Side-chain swaps in a minibinder against YdfG

The target is the NADP-dependent 3-hydroxy acid dehydrogenase YdfG from Bacteroidota.

Target sequence: MIDTNIKGLLYISRIVSEKMKERGYGHIINVGSIAGKSVYPAGNVYCATKHAVDALSKGMLMDLYPYNIKVSQICPGAVETEFSEVRFKGDKAKAASVYKGFTPLSAEDVADVIRYMVTAPPHVNIADVVIMPTAQASPTLIKKE

Starting binder sequence: MRLLLRVGNRELLFISDELPAEIIMIPFPEPGARAELTDADTGERRAYRYDPEEDRWVEVPVQ

The two are predicted to dock like this:
Amino acid sequence: MIDTNIKGLLYISRIVSEKMKERGYGHIINVGSIAGKSVYPAGNVYCATKHAVDALSKGMLMDLYPYNIKVSQICPGAVETEFSEVRFKGDKAKAASVYKGFTPLSAEDVADVIRYMVTAPPHVNIADVVIMPTAQASPTLIKKE
Amino acid sequence: MRLLLRVGNRELLFISDELPAEIIMIPFPEPGARAELTDADTGERRAYRYDPEEDRWVEVPVQ
Repeated sequence: MIDTNIKGLLYISRIVSEKMKERGYGHIINVGSIAGKSVYPAGNVYCATKHAVDALSKGMLMDLYPYNIKVSQICPGAVETEFSEVRFKGDKAKAASVYKGFTPLSAEDVADVIRYMVTAPPHVNIADVVIMPTAQASPTLIKKE
Repeated sequence: MRLLLRVGNRELLFISDELPAEIIMIPFPEPGARAELTDADTGERRAYRYDPEEDRWVEVPVQ
């Protein structure tokens, strides 16, 4: 899982970035998670995978910035979408219970931030954004009422 | 999932394994804006136009 996914990500991103280098502009946005910034009990593989995304995003930035290519990541906390069922493998009860008692991010909340990142002036790269519900302070610290 | 999105003179590569394409679609509120989305893994293409009255991207036929 980790070895195949990480190597595949590097290979595919390299192919697309070569086209961007040829044109002299581009923007790569890695969708990470707050699990790439911290760890929590019983989430070790998931957190390790998201930490790898964080490291890869930083490495891509270092490798590509001389070519006028922006590299950014957005790292959401809890996001409630109509696609939560897919993420929890069809377990609608589990998906609903995860967000009970607080207001998670909506799809529109995340999309608005992405728009701001990608429309920044050419000389500005918003390189790393963490976005969370106000009720959330970490992957495991959520104020529920 | 790896999505190459073209909007105006911007070319954006999104790398995500969790958020579906509909969530990472970027609303550019420019009249007449068009976007082309290519799945970088499969080559599958989709096209969109921005609908300013509904303030959202609407899928349209490719080419």

Every structure and outcome here reflects a computed prediction of the interface, and none was measured in a laboratory.

Trial 1. Problem: In the starting binder, Arg2 on the first strand lies against the target's Leu9 and Ile12. How does alanine in place of Arg2 fare? Solution: The calculation strongly favors it, and this design becomes the running best. Ala2 touches only Ile12, while binder Leu13 gains contact with target Ser13 and binder Phe28 with target Ile114. A long, charged side chain probably suits this nonpolar helix face less well than a methyl group does.

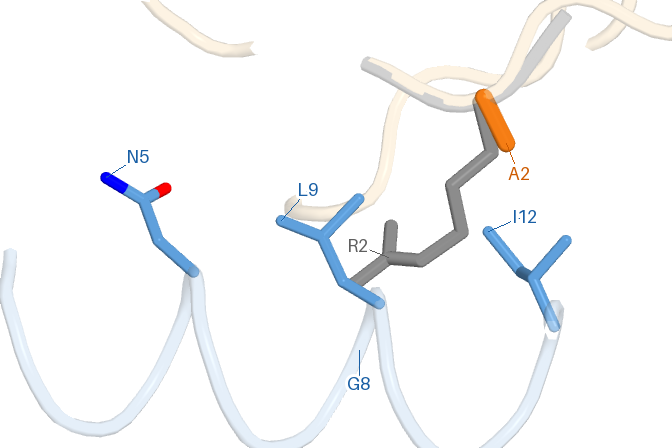
Alanine (orange) in place of Arg2 (gray), with target Asn5, Gly8, Leu9 and Ile12 in blue. Here and below, any dashes link polar atoms that lie close in one sampled model; the text counts only contacts that most of the models share.

Trial 2. Problem: On the binder's second strand, Leu13 contacts target Ser13, Val16 and Ile28, and Ser16 meets target Val31. What follows from tryptophan in place of Leu13 and valine in place of Ser16? Solution: The pair is strongly disfavored relative to the running best. Trp13 trades target Ser13 for Ile12 and Met20, and the new valine still meets Val31. The bulky indole may crowd its site, though either swap could be responsible.

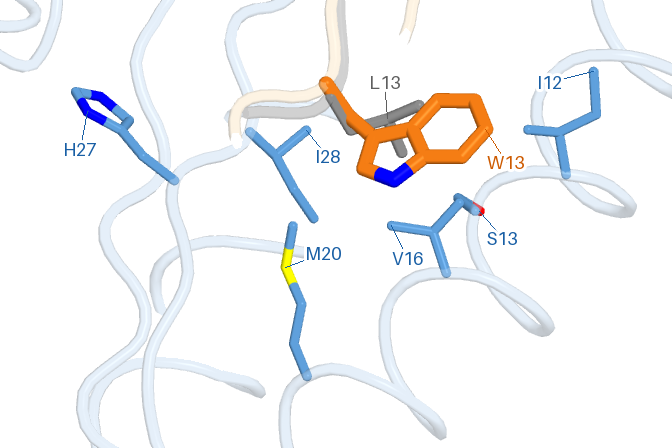
Tryptophan in place of Leu13, near target Ile12, Val16, Met20 and Ile28.

Trial 3. Problem: Phe28, in a binder loop, rests on the target's helical Ile114 and Val118. What does methionine in place of Phe28 do? Solution: It is disfavored by the calculation. Met28 keeps Val118 but loses Ile114, which suggests that a flexible chain covers this hydrophobic patch less well than a flat ring.

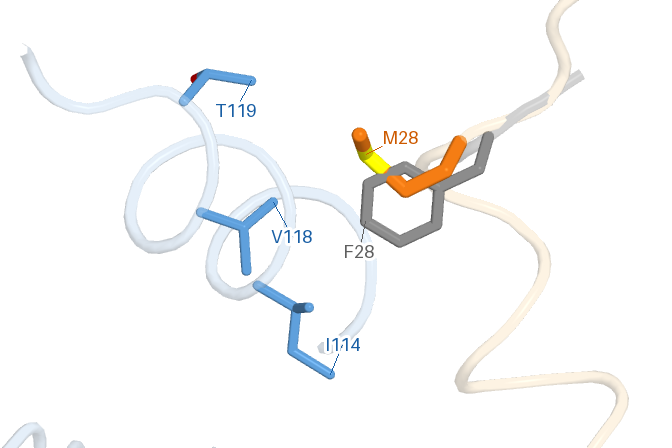
Methionine in place of Phe28, beside target Ile114, Val118 and Thr119.

Trial 4. Problem: In the running best, Ile26 on the binder's helix touches target Ala111. How does serine in place of Ile26 compare? Solution: The calculation favors serine, and the swap is carried forward. Ser26 only grazes Ala111, and binder Arg10 picks up target Thr119. A large hydrophobic group seems unnecessary here, but the contacts do not explain the gain.

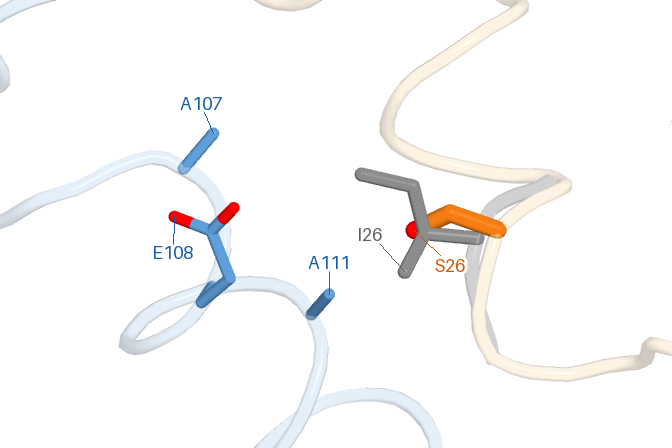
Serine in place of Ile26, with target Ala107, Glu108 and Ala111.

Trial 5. Problem: Binder Leu13 sits against target Ser13, Val16 and Ile28, and binder Ile15 against target Leu9 and Asn30. Both form backbone hydrogen bonds with a target strand. What happens with arginine in place of Leu13 and tyrosine in place of Ile15? Solution: This variant is heavily disfavored. The calculation cannot place the binder reliably, so no new contacts can be described. A charge and a large ring probably fit poorly on this mostly nonpolar surface, though their effects cannot be separated.

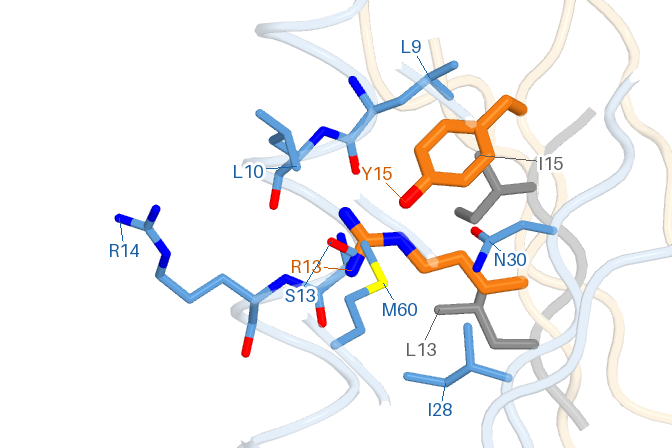
Arginine in place of Leu13 and tyrosine in place of Ile15, laid onto the earlier design's pose near target Leu9, Ser13, Ile28 and Asn30.

Trial 6. Problem: Binder Arg10 hydrogen-bonds to the backbone of target Val118 and touches Thr119. Asp17, in a binder loop, hydrogen-bonds to target Thr4 and forms a salt bridge with Lys50. How do isoleucine in place of Arg10 and histidine in place of Asp17 fare? Solution: The calculation disfavors them by a wide margin. Ile10 finds no lasting partner, His17 merely brushes target Phe83, and binder Glu11 loses its backbone bond to target His27. The lost polar links are a likely cause, but neither swap is tested alone.

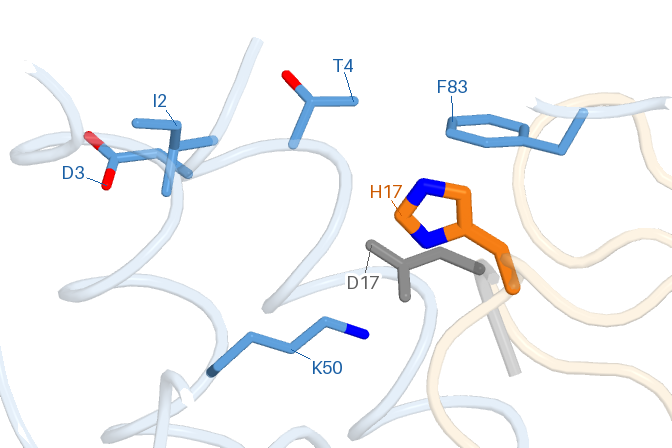
Histidine in place of Asp17, with target Thr4, Lys50 and Phe83.

Trial 7. Problem: Binder Ser16 ends the second strand, next to target Val31. What is the effect of threonine in place of Ser16? Solution: Threonine is disfavored. It still touches Val31, so the contacts offer no explanation. Like the valine in trial 2, it branches close to the backbone, which may be awkward here.

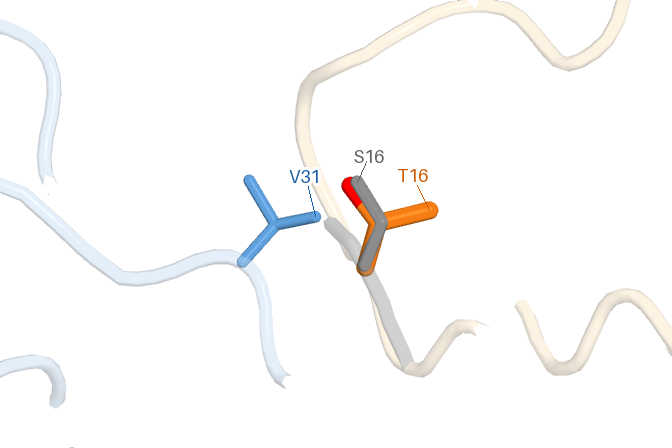
Threonine in place of Ser16, next to target Val31.

Trial 8. Problem: Ala40, in a binder loop, nestles against target Gly8 and Leu9, and its backbone hydrogen-bonds to target Asn5. What comes of leucine in place of Ala40? Solution: The swap is strongly disfavored by the calculation. Leu40 gives up those contacts for target Ile12, and binder Leu13, Ile15 and Asp17 each lose a contact. There is probably too little room beside Gly8, so the larger residue shifts the binder.

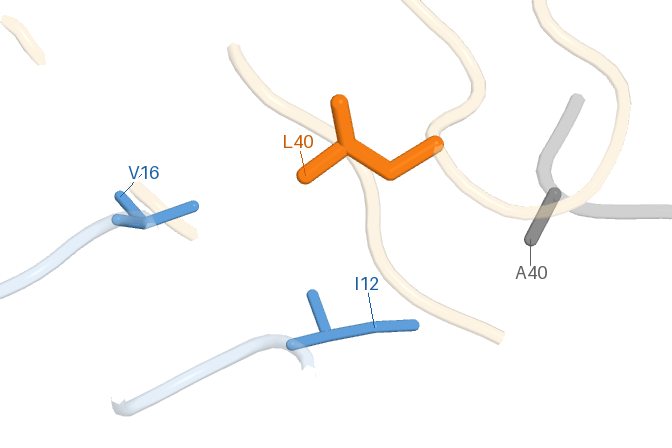
Leucine in place of Ala40, with the old binder laid onto the new pose near target Ile12 and Val16.

Trial 9. Problem: The ring of binder Phe28 spans target Ile114 and Val118. How does tyrosine in place of Phe28 compare? Solution: The calculation disfavors it. Tyr28 retains only Val118, and binder Asp41 loses a hydrogen bond to target Asn5. The added hydroxyl may keep the ring from settling onto the nonpolar patch.

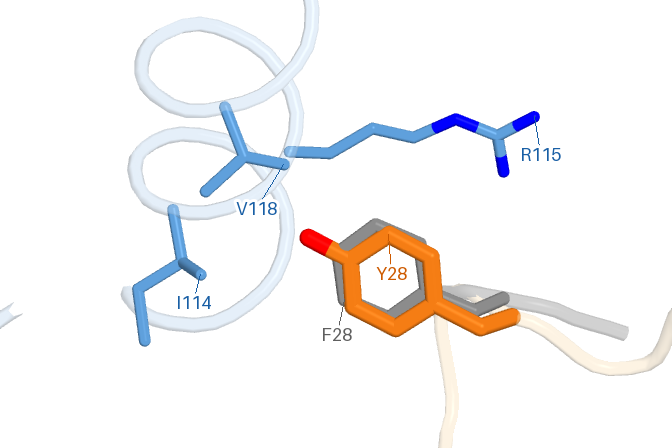
Tyrosine in place of Phe28, beside target Ile114, Arg115 and Val118.

Trial 10. Problem: Binder Leu13 occupies the space among target Ser13, Val16 and Ile28. What does phenylalanine in place of Leu13 do? Solution: It is disfavored by the calculation. Phe13 keeps all of these neighbors and adds target Ile12, so lost contacts are not the explanation. A rigid ring may simply match the space between the target's helix and strand less well.

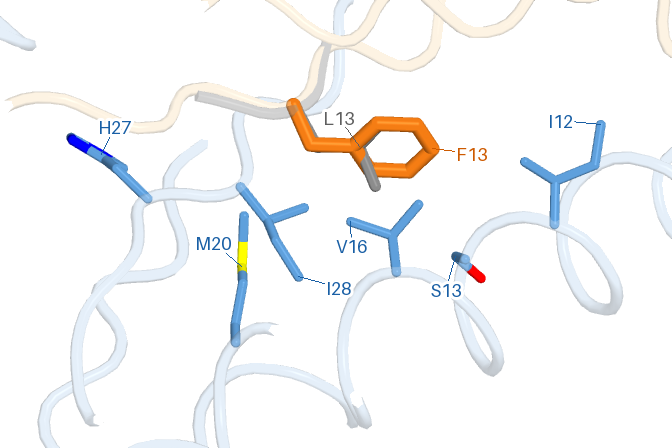
Phenylalanine in place of Leu13, among target Ile12, Ser13, Val16 and Ile28.

Trial 11. Problem: With binder Leu13 still against target Ser13, Val16 and Ile28, how does valine in place of Leu13 fare? Solution: The calculation disfavors this too. Val13 keeps the backbone bonds and touches target Val16 and Met20, but no longer Ser13 or Ile28. Valine seems too short and phenylalanine too broad, pointing to a site that suits leucine's shape.

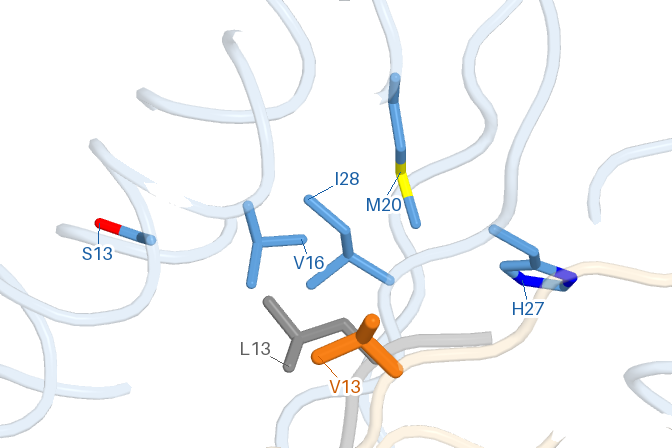
Valine in place of Leu13, with target Ser13, Val16, Met20 and Ile28.

Trial 12. Problem: Binder Ala2 touches target Ile12. What happens with arginine in place of Ala2, now that the binder carries Ser26? Solution: The return to arginine is disfavored. Arg2 still meets Ile12, but the binder's second strand loses contacts with target Ser13, Tyr25 and Asn30. Together with trial 1, this suggests that arginine disturbs how that strand sits.

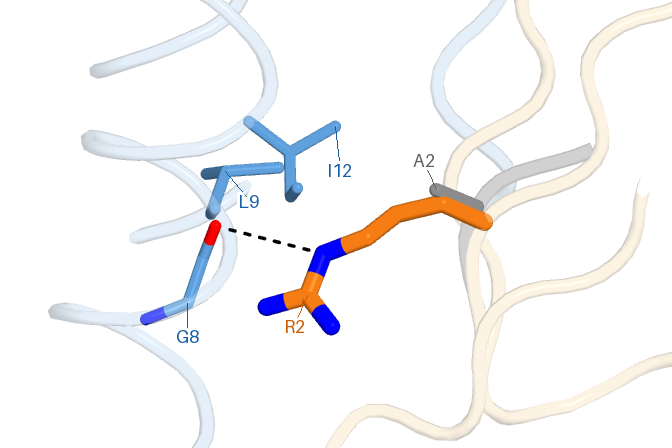
Arginine in place of Ala2, near target Gly8, Leu9 and Ile12.

Trial 13. Problem: Binder Phe28 covers target Ile114 and Val118. What follows from proline in place of Phe28? Solution: The calculation strongly disfavors proline. Pro28 leaves both residues for target Arg115, and binder Pro27 loses its backbone hydrogen bond to that arginine. Methionine and tyrosine at least held Val118, so abandoning the whole patch, perhaps with a distorted loop, may explain the larger penalty.

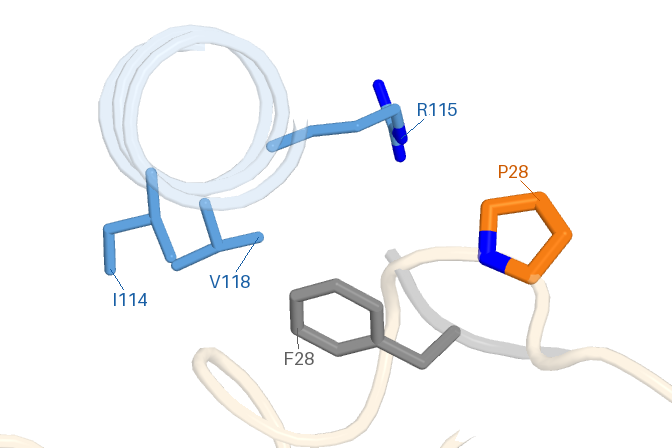
Proline in place of Phe28, with target Ile114, Arg115 and Val118.

Trial 14. Problem: Leu19, in the loop after the binder's second strand, leans on target Val31. How does glycine in place of Leu19 compare? Solution: Glycine is disfavored by the calculation. It loses Val31 and only skims target Phe83 and Val86. Removing the side chain probably costs hydrophobic contact and loosens the loop.

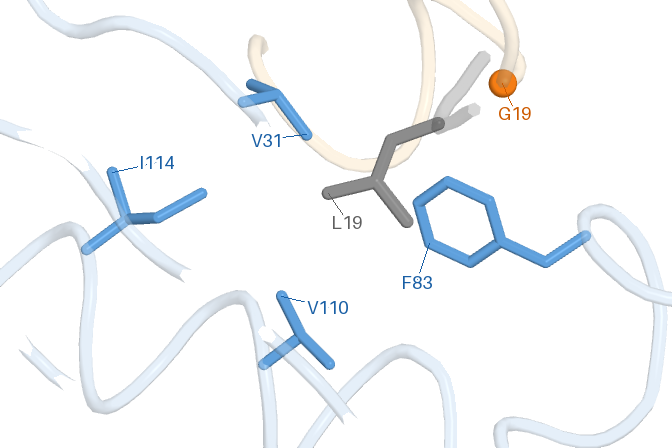
Glycine in place of Leu19, near target Val31, Phe83, Val110 and Ile114.

Trial 15. Problem: Binder Ile15 contacts target Leu9 and Asn30, while its backbone pairs with target Ile29 and Val31. What does tryptophan in place of Ile15 do? Solution: It is heavily disfavored. The backbone pairing survives, but Trp15 leaves Asn30 and lies along target Asn5, Gly8 and Leu9, and binder Ala40 loses its bond to Asn5. The indole appears to intrude on the space that Ala40 uses.

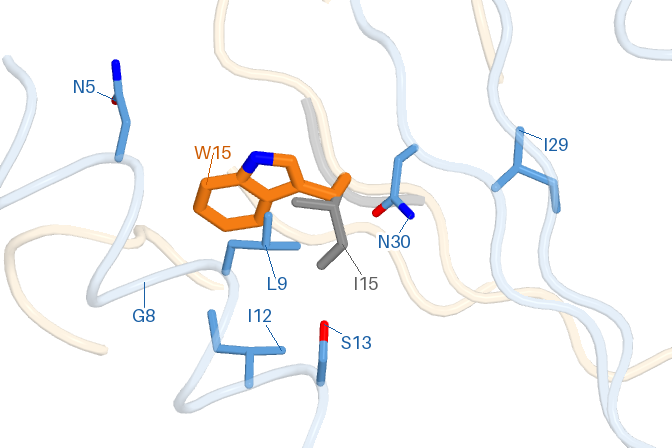
Tryptophan in place of Ile15, with target Asn5, Gly8, Leu9 and Asn30.

Trial 16. Problem: Binder Arg10 bonds to the backbone of target Val118 and touches Thr119, while binder Leu12 contacts target His27, Ile29 and Val118. How do lysine in place of Arg10 and valine in place of Leu12 fare? Solution: The calculation favors the pair, and both join the running best. Lys10 rests on Val118 without the hydrogen bond, Val12 keeps leucine's partners, and binder Phe28 gains target Arg115. Valine's preference for strands may help, but neither swap can be credited alone.

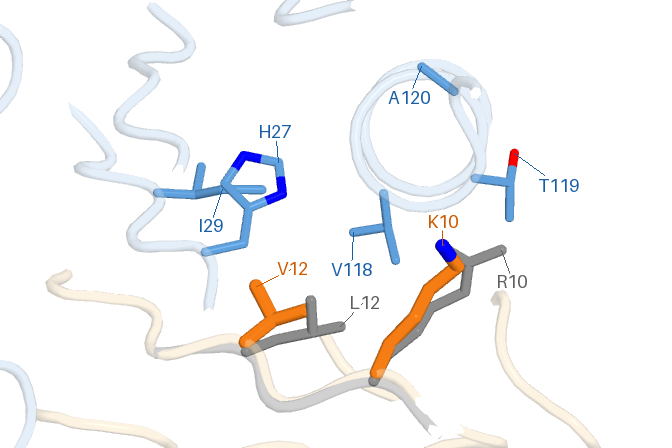
Lysine in place of Arg10 and valine in place of Leu12, beside target His27, Ile29, Val118 and Thr119.

Trial 17. Problem: Leu4, on the binder's first strand, scarcely reaches target Val16, and Phe14, on its second, lies against target Ile29 and Ile114. What comes of methionine in place of Leu4 and leucine in place of Phe14? Solution: Together they are strongly disfavored by the calculation. Met4 makes fuller contact with Val16 and Leu14 keeps both partners, but binder Phe28 loses Ile114. The ring of Phe14 may support the surrounding hydrophobic cluster, although methionine could also be responsible.

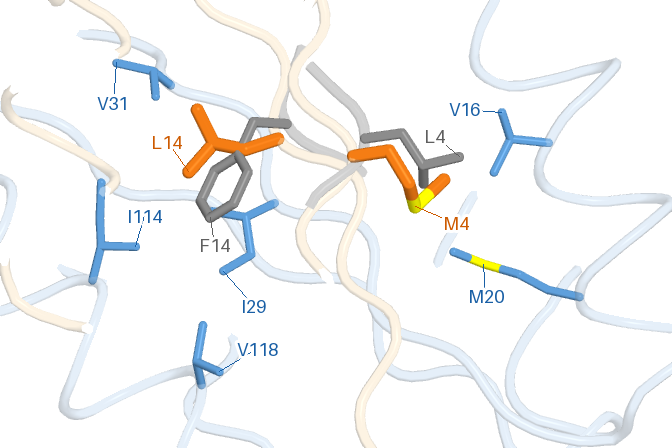
Methionine in place of Leu4 and leucine in place of Phe14, with target Val16, Ile29 and Ile114.

Trial 18. Problem: Binder Asp17 now hydrogen-bonds to target Asn5 and pairs with Lys50, and Thr38, on the binder's third strand, touches target Ile12. What happens with tryptophan in place of Asp17 and phenylalanine in place of Thr38? Solution: The calculation disfavors the combination. Trp17 exchanges its polar links for contact with target Leu9 and Val53, while Phe38 stays on Ile12. The missing salt bridge is a plausible cause, as in trial 6, but both trials include a second swap.

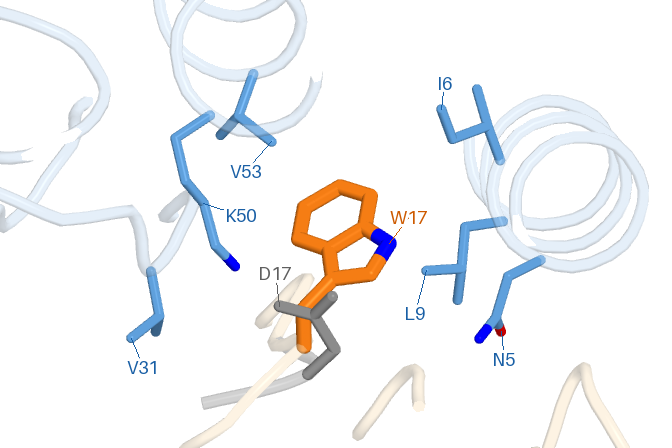
Tryptophan in place of Asp17, near target Asn5, Leu9, Lys50 and Val53.

The overall best is the design from trial 16, which carries Ala2, Lys10, Val12 and Ser26. The calculation strongly favors it over the start and predicts its interface with confidence.

Final binder sequence: MALLLRVGNKEVLFISDELPAEIIMSPFPEPGARAELTDADTGERRAYRYDPEEDRWVEVPVQ

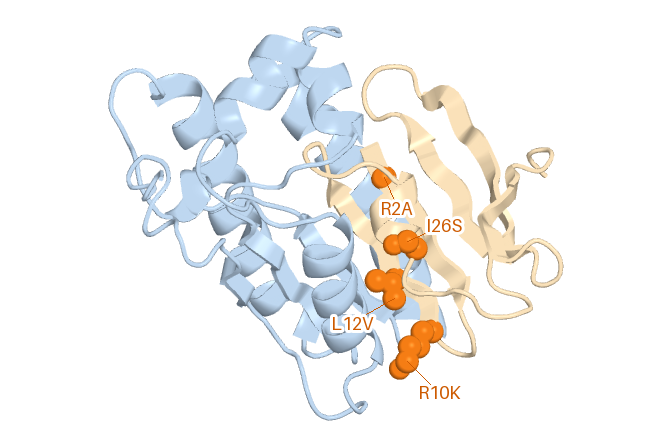
The whole final complex, with the target pale blue, the binder pale orange and the side chains that differ from the start as orange spheres.

Against this target, the predictions favor a binder strand whose residues 11, 13 and 15 pair through their backbones with target His27, Ile29 and Val31. Its side chains do best when closely fitted: leucine at 13 over valine or phenylalanine, isoleucine at 15 over tryptophan, and serine at 16 over threonine. Binder Val12, Phe14, Leu19 and Phe28 cover the hydrophobic surface formed by target Ile29, Val31, Ile114 and Val118. Of the residues tried at 28, only phenylalanine reaches both Ile114 and Val118.

Around this core, the favored design sets binder Asp17 and Glu18 against target Lys50, binder Glu11 against target Arg23, and binder Glu30 against target Arg115. Of these acidic residues only Asp17 is varied, and its support, like that for binder Lys10, Val12 and Phe14, comes from paired swaps. The predictions also favor small residues at binder positions 2, 26 and 40. They weigh against large rings at 13 and 15, glycine at 19 and proline at 28.